Client: The target is the histone family nucleoid-structuring protein H-NS from Pseudomonadota, possibly a single domain of it: MADIVTLKAICEELKLDPREARERLRAAASDPKANPELANSRKPRTPWQWVKGSNAEKEAKKVLWEPKK

The starting nanobody, numbered sequentially like the target, is: EVQLLESGGGLVQAGDSLRLSCAASGRTSSIYATGWFRQAPGKEREFVAAIMFSEDITYYADSVKGRFTISRDNAKNTVYLQMNSLKPEDTAIYYCAAIPKDYGGHANAEAAYAYWGQGTQVTVSS

The two are predicted to dock like this:
């Protein structure tokens, strides 16, 4: 069974509001130059999820952990 | 509980390099991330760099990008801050801090850092 990481799990890990996290991921995926793996992982009609350890998961976590100004 | 101890500070000349160490002891398996903050006299403490342990995701303040590198040695429970091309503006007390598992926030959210070292002085002369 492949290990899958969902956005919900990452939000629990980082203590983030899932609604806000989805907005941030959507914005980041709109910049495939900066976030190519995250942009490639975007699928309509499915929740955000990734293979554990994938570059797309790492990009998603990096987007969500980004320092705030 | 977790205890953090910084070392490696000192007096150097502009352009020099230093490596700071942050040694963790206690319940070190409970650490999610380690960050470095610094405070110059009369200034607010500011974020420098952080590393998330699960993915080795790193972030840097704009003022240090390209010059400073955060890394870790899990076997030694130690996080490093390699500081290259030091400038007088880098003069400060440098603190390491740790986010425990079950805390949240962003890489620079000071409130998420529950454990703090006592600091090590870095002085960069011109």
């Amino acid at each position: 069974m492949a290990d899958i990481v969902t956005l919900k799990a990452i939000c629990e890990e980082l203590k983030l509001d899932p609604r806000e996290a989805r907005e941030r991921l959507r914005a980041a995926a709109s910049d495939p130059k900066a976030n190519p793996e995250l942009a490639n992982s975007r699928k309509p009609r499915t929740p955000w999820q990734w293979v554990k350890g994938s570059n797309a998961e790492k990009e998603a976590k990096k987007v969500l952990w980004e320092p705030k100004k | 509980e977790v205890q953090l101890l910084e070392s490696g500070g000192g007096l150097v000349q502009a352009g020099d390099s230093l490596r700071l160490s942050c040694a963790a002891s206690g319940r070190t398996s409970s650490i999610y991330a380690t960050g470095w903050f610094r405070q110059a006299p009369g200034k607010e403490r500011e974020f420098v760099a952080a590393i998330m342990f699960s993915e080795d995701i790193t972030y840097y303040a704009d003022s240090v990008k390209g010059r400073f590198t955060i890394s870790r040695d899990n076997a030694k429970n130690t996080v490093y801050l390699q500081m290259n091309s030091l400038k007088p503006e880098d003069t400060a007390i440098y603190y390491c801090a740790a986010i425990p598992k079950d805390y949240g926030g962003h890489a620079n959210a000071e409130a998420a850092y529950a454990y703090w070292g006592q600091g090590t002085q870095v002085t960069v002369s011109s």

Consultant: None of these binders has been made or tested, so all structures and binding effects are predictions.

Client: Is the variant with Met52 to Leu, in CDR2, worse at binding than the starting design, our reference?

Consultant: Yes, it is predicted to be worse. The binder's Met52 rests against Trp65, on a target helix, and with leucine the model finds no reliable pose. Both side chains are hydrophobic, but branched leucine may adapt less easily to these surroundings than flexible methionine.

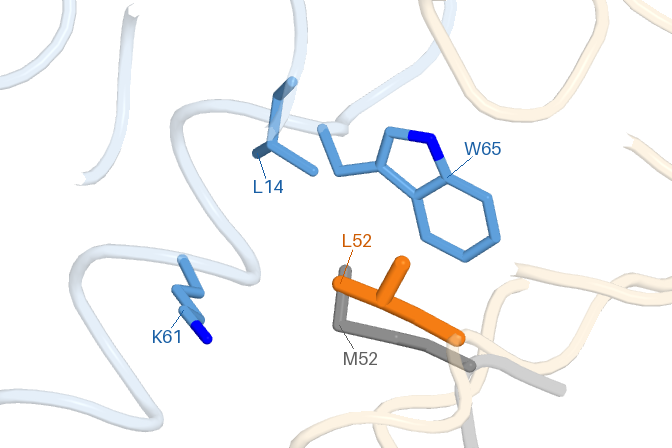
Met52 to Leu near target Leu14, Lys61 and Trp65, with the old side chain gray, the new one orange and target residues blue. These views use one predicted model apiece and draw its polar contacts as dashes; a bond that most other predictions lack is treated as absent in the text.

Client: What is the expected affinity change for Tyr32 to Phe in CDR1, Ser54 to His in CDR2 and Asp102 to Val in CDR3?

Consultant: A large predicted decrease, with no dependable pose. The binder's Tyr32 lies against target Glu13 and Leu14 and hydrogen-bonds to Glu13, which phenylalanine's side chain cannot do. Ser54 only grazes target Glu13 and Lys61, as Asp102 does target Lys15. The three effects cannot be separated.

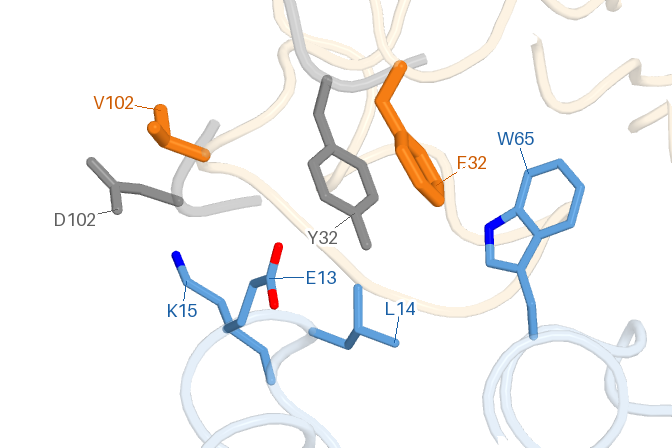
Tyr32 to Phe and Asp102 to Val, with target Glu13, Leu14, Lys15 and Trp65.

Client: Is Asn108 to Asp, in CDR3, predicted to improve on the reference?

Consultant: No, it is a predicted step backward. The binder's Asn108 touches target Pro67 and hydrogen-bonds to the backbone of target Lys68. Aspartate keeps the proline contact but loses the bond, perhaps because it lacks the amide's hydrogen donor.

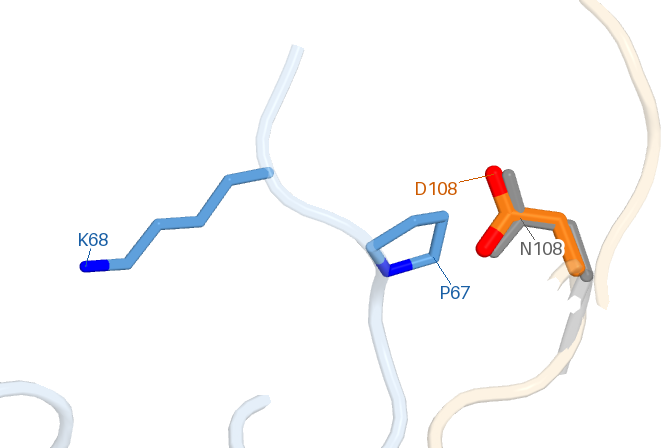
Asn108 to Asp beside target Pro67 and Lys68.

Client: Would Met52 to Ile, Glu55 to Asp and Thr58 to Ile, all in CDR2, bind less well than the reference?

Consultant: Yes, far less well in the prediction, and the binder's placement becomes uncertain. Its Glu55 forms a salt bridge with target Lys61, which the shorter aspartate might struggle to reach, while isoleucine reshapes the contact between position 52 and target Trp65. Thr58 bonds to target Lys62 through its backbone, so that mutation's role is less obvious.

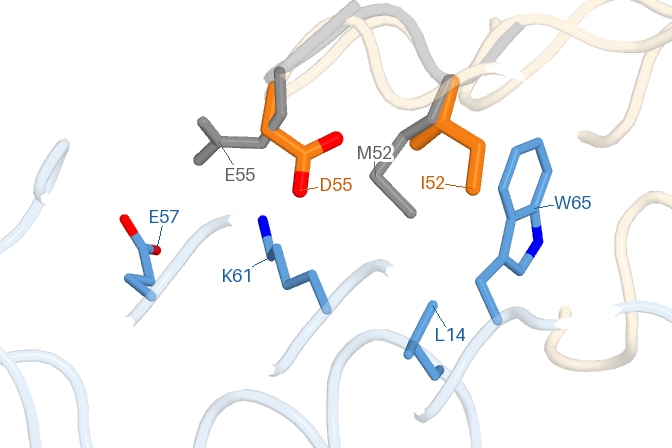
Glu55 to Asp and Met52 to Ile, overlaid on the reference pose, with target Leu14, Glu57, Lys61 and Trp65.

Client: Is the variant with Ala50 to Leu and Thr58 to Glu in CDR2, plus Ile99 to Phe in CDR3, worse than the reference?

Consultant: Yes, it is predicted to be much worse, with no convincing pose. The binder's Ala50 sits against target Trp65 and Ile99 just brushes it, so enlarging both may crowd the ring. The new charge at 58, whose backbone bonds to target Lys62, could also contribute.

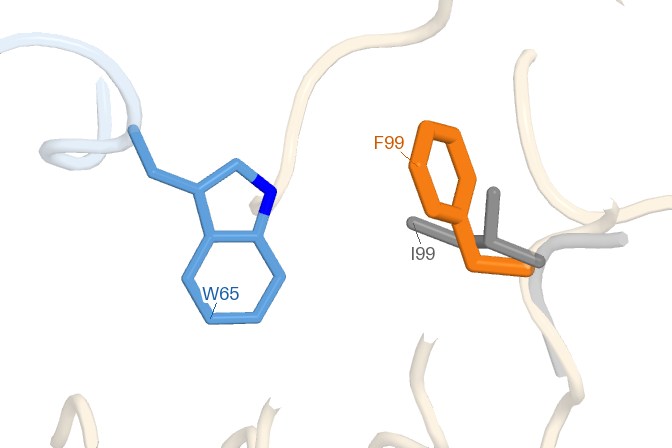
Ile99 to Phe, overlaid on the reference pose, with target Trp65.

Client: What affinity change is expected for Glu55 to Arg alone?

Consultant: A large predicted decrease. The binder's Glu55 pairs with target Lys61 but also lies near the like-charged target Glu57. Reversing the charge could swap which neighbor attracts and which repels, but here no trustworthy pose emerges to show a new pairing.

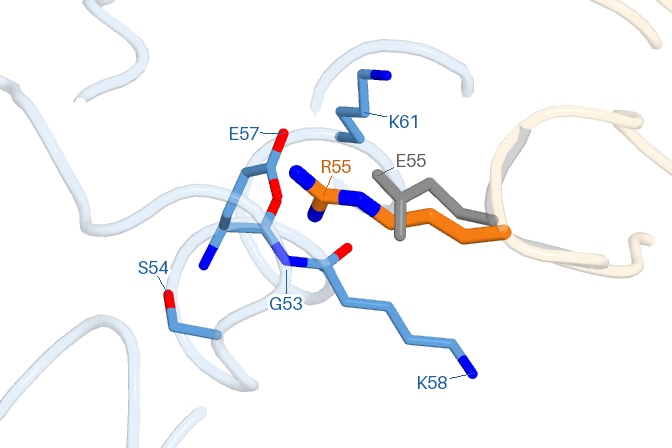
Glu55 to Arg, overlaid on the reference pose, with target Gly53, Ser54, Glu57, Lys58 and Lys61.

Client: Is Ile57 to Gly, in CDR2, a predicted improvement?

Consultant: No, the model ranks it far lower and cannot place it confidently. The binder's Ile57 lies along the target helix, touching Lys58, Lys61, Lys62 and Trp65. Lysine's long carbon stem offers a hydrophobic surface, and glycine presumably leaves that surface uncovered while loosening the loop.

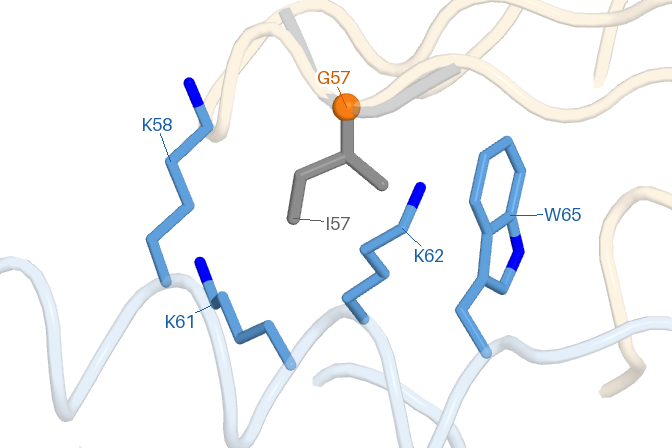
Ile57 to Gly, overlaid on the reference pose, with target Lys58, Lys61, Lys62 and Trp65.

Client: Would Ala50 to Tyr bind less well than the reference?

Consultant: Yes, it is expected to bind far less well, with no settled pose. The methyl group of the binder's Ala50 already reaches target Trp65, so there is probably no room for a ring. That also fits the poor showing of the variant containing Leu50.

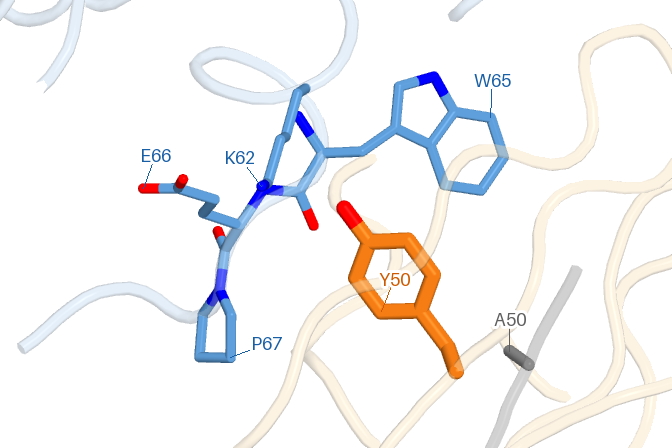
Ala50 to Tyr with target Lys62, Trp65, Glu66 and Pro67.

Client: Is Asp102 to Asn worse at binding than the reference?

Consultant: No, it is predicted to be better, and becomes the new reference. The mutation removes a negative charge at the edge of the interface, where both side chains only skim target Lys15. Elsewhere, the binder's His106 loses its hydrogen bond to target Arg24. These contacts do not explain the gain.

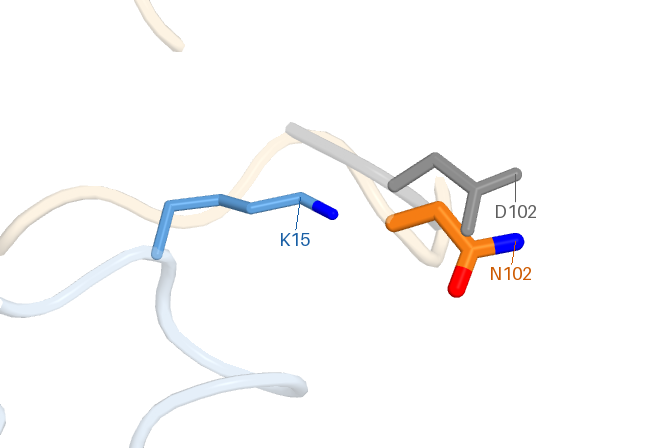
Asp102 to Asn near target Lys15.

Client: What is the expected affinity change for Met52 to Ile, Glu55 to Gln and Tyr59 to Met, all in CDR2?

Consultant: A large predicted drop, with the pose left unresolved. The binder's Tyr59 spans target Lys62, Trp65, Glu66 and Pro67 and hydrogen-bonds to the Lys62 backbone. Methionine removes its ring and hydroxyl, glutamine cannot form the salt bridge to target Lys61, and Ile52 alters the packing at target Trp65. Any of these could matter.

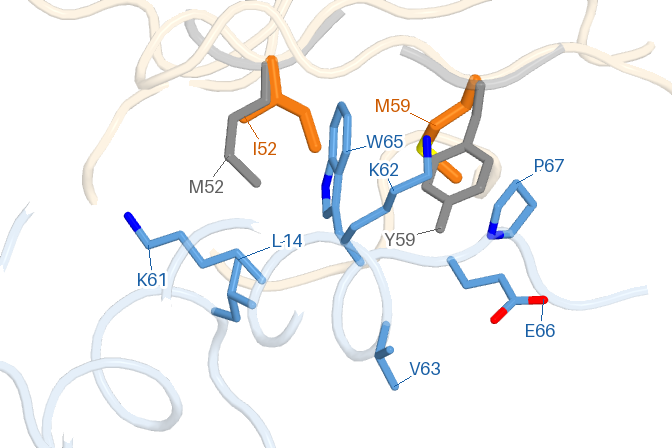
Tyr59 to Met and Met52 to Ile, overlaid on the reference pose, with target Leu14 and Lys61 through Pro67.

Client: Does Met52 to Val and Tyr59 to Val, with Ala107 to Arg in CDR3, improve on the reference?

Consultant: No, it is a big predicted step backward, without a credible pose. All three binder positions touch target Trp65. Ala107 also makes a backbone-to-backbone hydrogen bond with it and contacts target Pro67. The valines may be too short and the arginine too bulky, though none is isolated here.

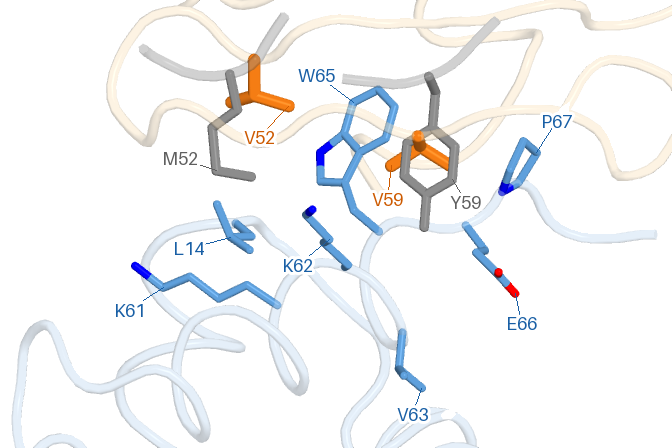
Tyr59 to Val and Met52 to Val, with target Leu14 and Lys61 through Pro67.

Client: Would Tyr32 to Ala, with Asn102 to Arg and His106 to Tyr in CDR3, bind less well?

Consultant: Yes, much less well by prediction. The binder's Ala32 loses tyrosine's hold on target Glu13 and Leu14, while Arg102 still only grazes target Lys15. Tyr106 keeps the contact with target Lys68, reaches target Leu16 and Arg24, and hydrogen-bonds to target Glu20. However, it gives up histidine's bonds to the target backbone at Leu64 and Glu66. The new contacts apparently fail to offset the losses.

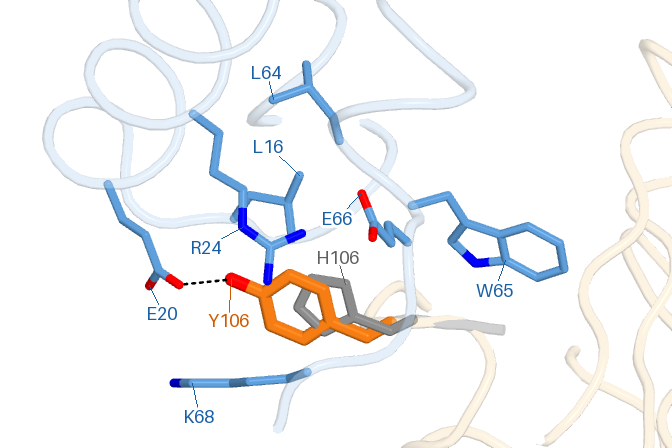
His106 to Tyr with target Leu16, Glu20, Arg24, Leu64, Trp65, Glu66 and Lys68.

Client: Is Met52 to Leu together with Tyr59 to Ile worse than the reference?

Consultant: No, the pair is predicted to be better, and joins Asn102 in the reference. The binder's Leu52 touches target Leu14 as well as Trp65. Ile59 gives up the hydrogen bond but still covers target Lys62, Trp65, Glu66 and Pro67. Elsewhere, the binder's His106 gains contact with target Leu16, while Tyr32 loses its earlier contacts with target Glu13 and Leu14. Leu52 alone fared worse in the starting design, so its fit seems to depend on the rest of the binder.

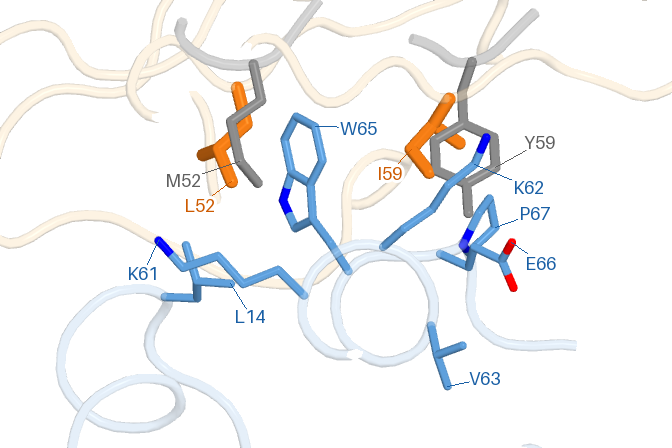
Tyr59 to Ile and Met52 to Leu, with target Leu14 and Lys61 through Pro67.

Client: What affinity change is expected for Thr34 to Met in CDR1, with Glu55 to Arg and Asn108 to Asp?

Consultant: A large predicted decrease, with no firm pose. The binder's Thr34 makes no consistent target contact, Glu55 pairs with target Lys61, and Asn108 rests on target Pro67. Arg55 and Asp108 each did poorly in the starting design and may hurt here too, while the effect of Met34 is unknown.

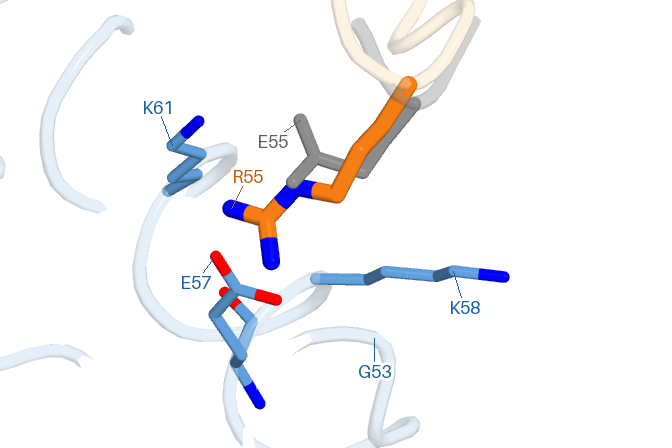
Glu55 to Arg, overlaid on the reference pose, with target Gly53, Glu57, Lys58 and Lys61.

Client: Is Glu55 to Arg by itself an improvement on the current reference?

Consultant: No, it is predicted to be far worse, again without a reliable pose. The binder's Glu55 lies against target Lys58 and Lys61, so arginine sacrifices a salt bridge and brings positive charge near both lysines. This background apparently cannot compensate.

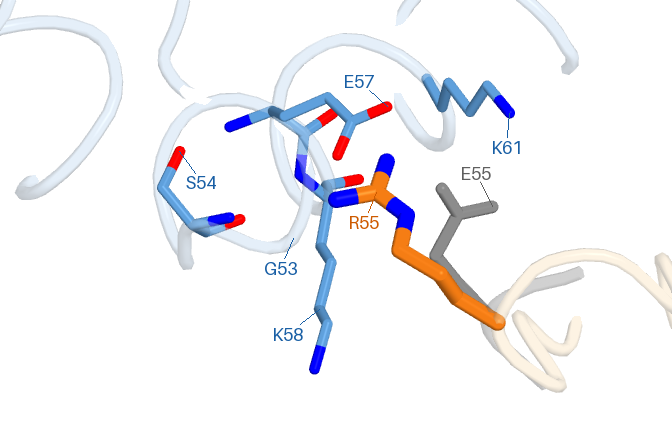
Glu55 to Arg, overlaid on the reference pose, with target Gly53, Ser54, Glu57, Lys58 and Lys61.

Client: Would Tyr103 to Ile, in CDR3, bind less well than the reference?

Consultant: Yes, far less well in the model. The binder's Tyr103 skims target Glu13 and Lys15, and isoleucine skims only Lys15. Meanwhile, the binder's Tyr32 gains contact with target Leu14, Leu52 reaches target Lys61, and Ser54 hydrogen-bonds to target Glu13. The contacts do not account for the drop.

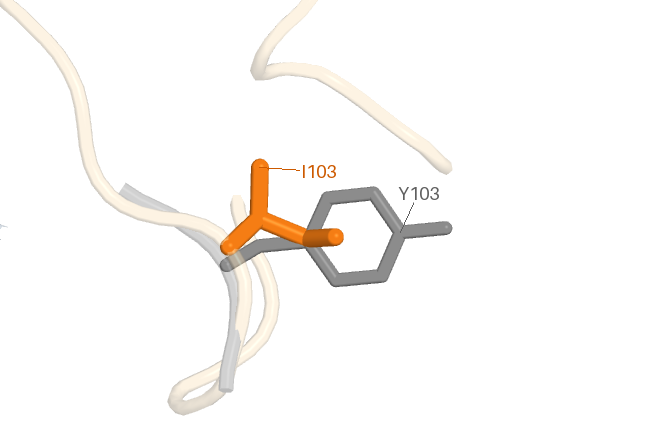
Tyr103 to Ile, with no target residue close enough to be drawn.

Client: Is Gly104 to Tyr, also in CDR3, worse at binding?

Consultant: Yes, it is predicted to be much worse. The binder's Gly104 barely meets target Leu14 and Lys15. Tyrosine presses against both and against target Glu13, but the binder's Leu52 loses its contact with Leu14. The ring may disturb that packing, or the loop may need glycine's flexibility.

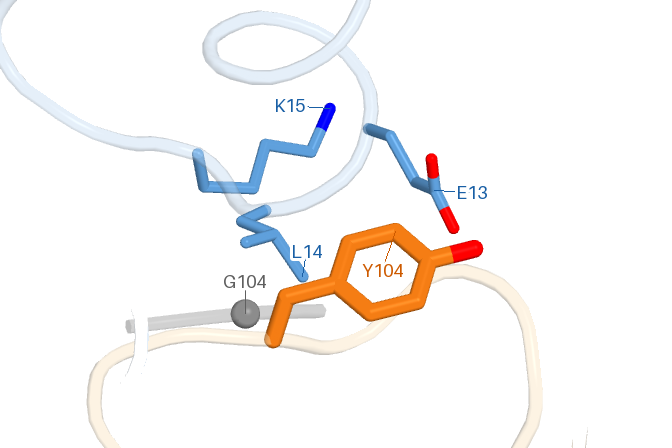
Gly104 to Tyr with target Glu13, Leu14 and Lys15.

Client: What is the expected affinity change for Tyr32 to Leu, Glu55 to Arg and Tyr103 to Ile?

Consultant: A predicted increase, so all three enter the reference. The binder's Leu32 trades tyrosine's hydrogen bond to the target Glu13 backbone for hydrophobic contact with target Leu14. Arg55 replaces the salt bridge to target Lys61 with one to target Glu57, formerly a like-charged neighbor. It also hydrogen-bonds to the target backbone at Gly53 and Ser54 and rests against target Gly53 and Lys58. Ile103 still only grazes target Lys15, while the binder's Leu52 reaches target Lys61 and its Ser54 bonds to target Glu13.

Arg55 and Ile103 each did badly alone, so the benefit appears to depend on the combination. Leu32 is never tried separately and cannot take sole credit.

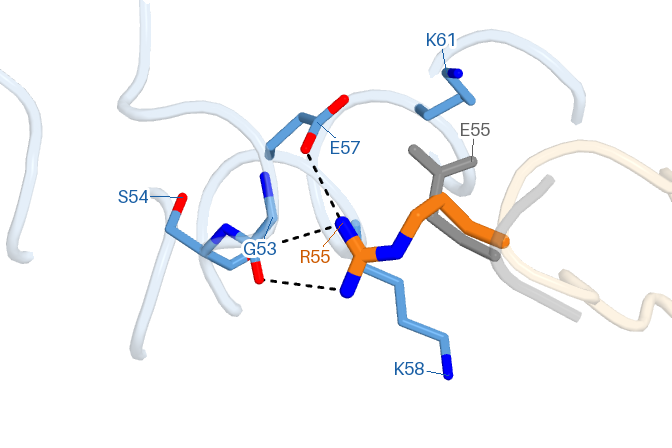
Glu55 to Arg with target Gly53, Ser54, Glu57, Lys58 and Lys61.

Client: Which design is best overall?

Consultant: That last variant, which has a confidently modelled interface and is predicted to bind far better than the start. It carries Tyr32 to Leu, Met52 to Leu, Glu55 to Arg, Tyr59 to Ile, Asp102 to Asn and Tyr103 to Ile: EVQLLESGGGLVQAGDSLRLSCAASGRTSSILATGWFRQAPGKEREFVAAILFSRDITIYADSVKGRFTISRDNAKNTVYLQMNSLKPEDTAIYYCAAIPKNIGGHANAEAAYAYWGQGTQVTVSS

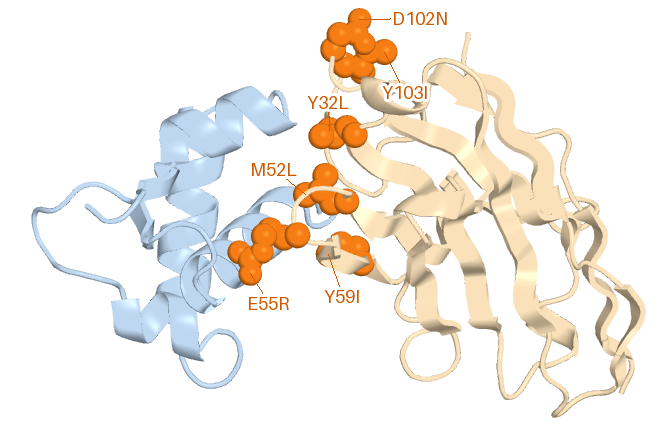
The whole final complex, with the target pale blue, the binder pale orange and side chains that differ from the start as orange spheres.

Client: What does this target want from a binder?

Consultant: The predictions favor a close hydrophobic fit around target Trp65, from small alanines at binder positions 33, 50 and 107 and the paired Leu52 and Ile59. Binder Ile57 covers the target's lysine stems, and Leu32 and Leu52 cover target Leu14.

Hydrogen bonds frame that patch. In the binder's CDR3, Gly105 and Ala107 bond backbone to backbone with target Leu14 and Trp65, His106 bonds to the target backbone at Leu64 and Glu66, and neutral Asn108 rests on target Pro67. In CDR2, Ser54 bonds to target Glu13 and Lys61. Arg55 suits target Glu57, but is favored only alongside Leu32 and Ile103.

The predictions prefer asparagine to aspartate at binder positions 102 and 108, and disfavor bulk at 50 or 104 and glycine at 57. They also caution against judging a design by added contacts, or assuming that a mutation behaves the same alone as in combination.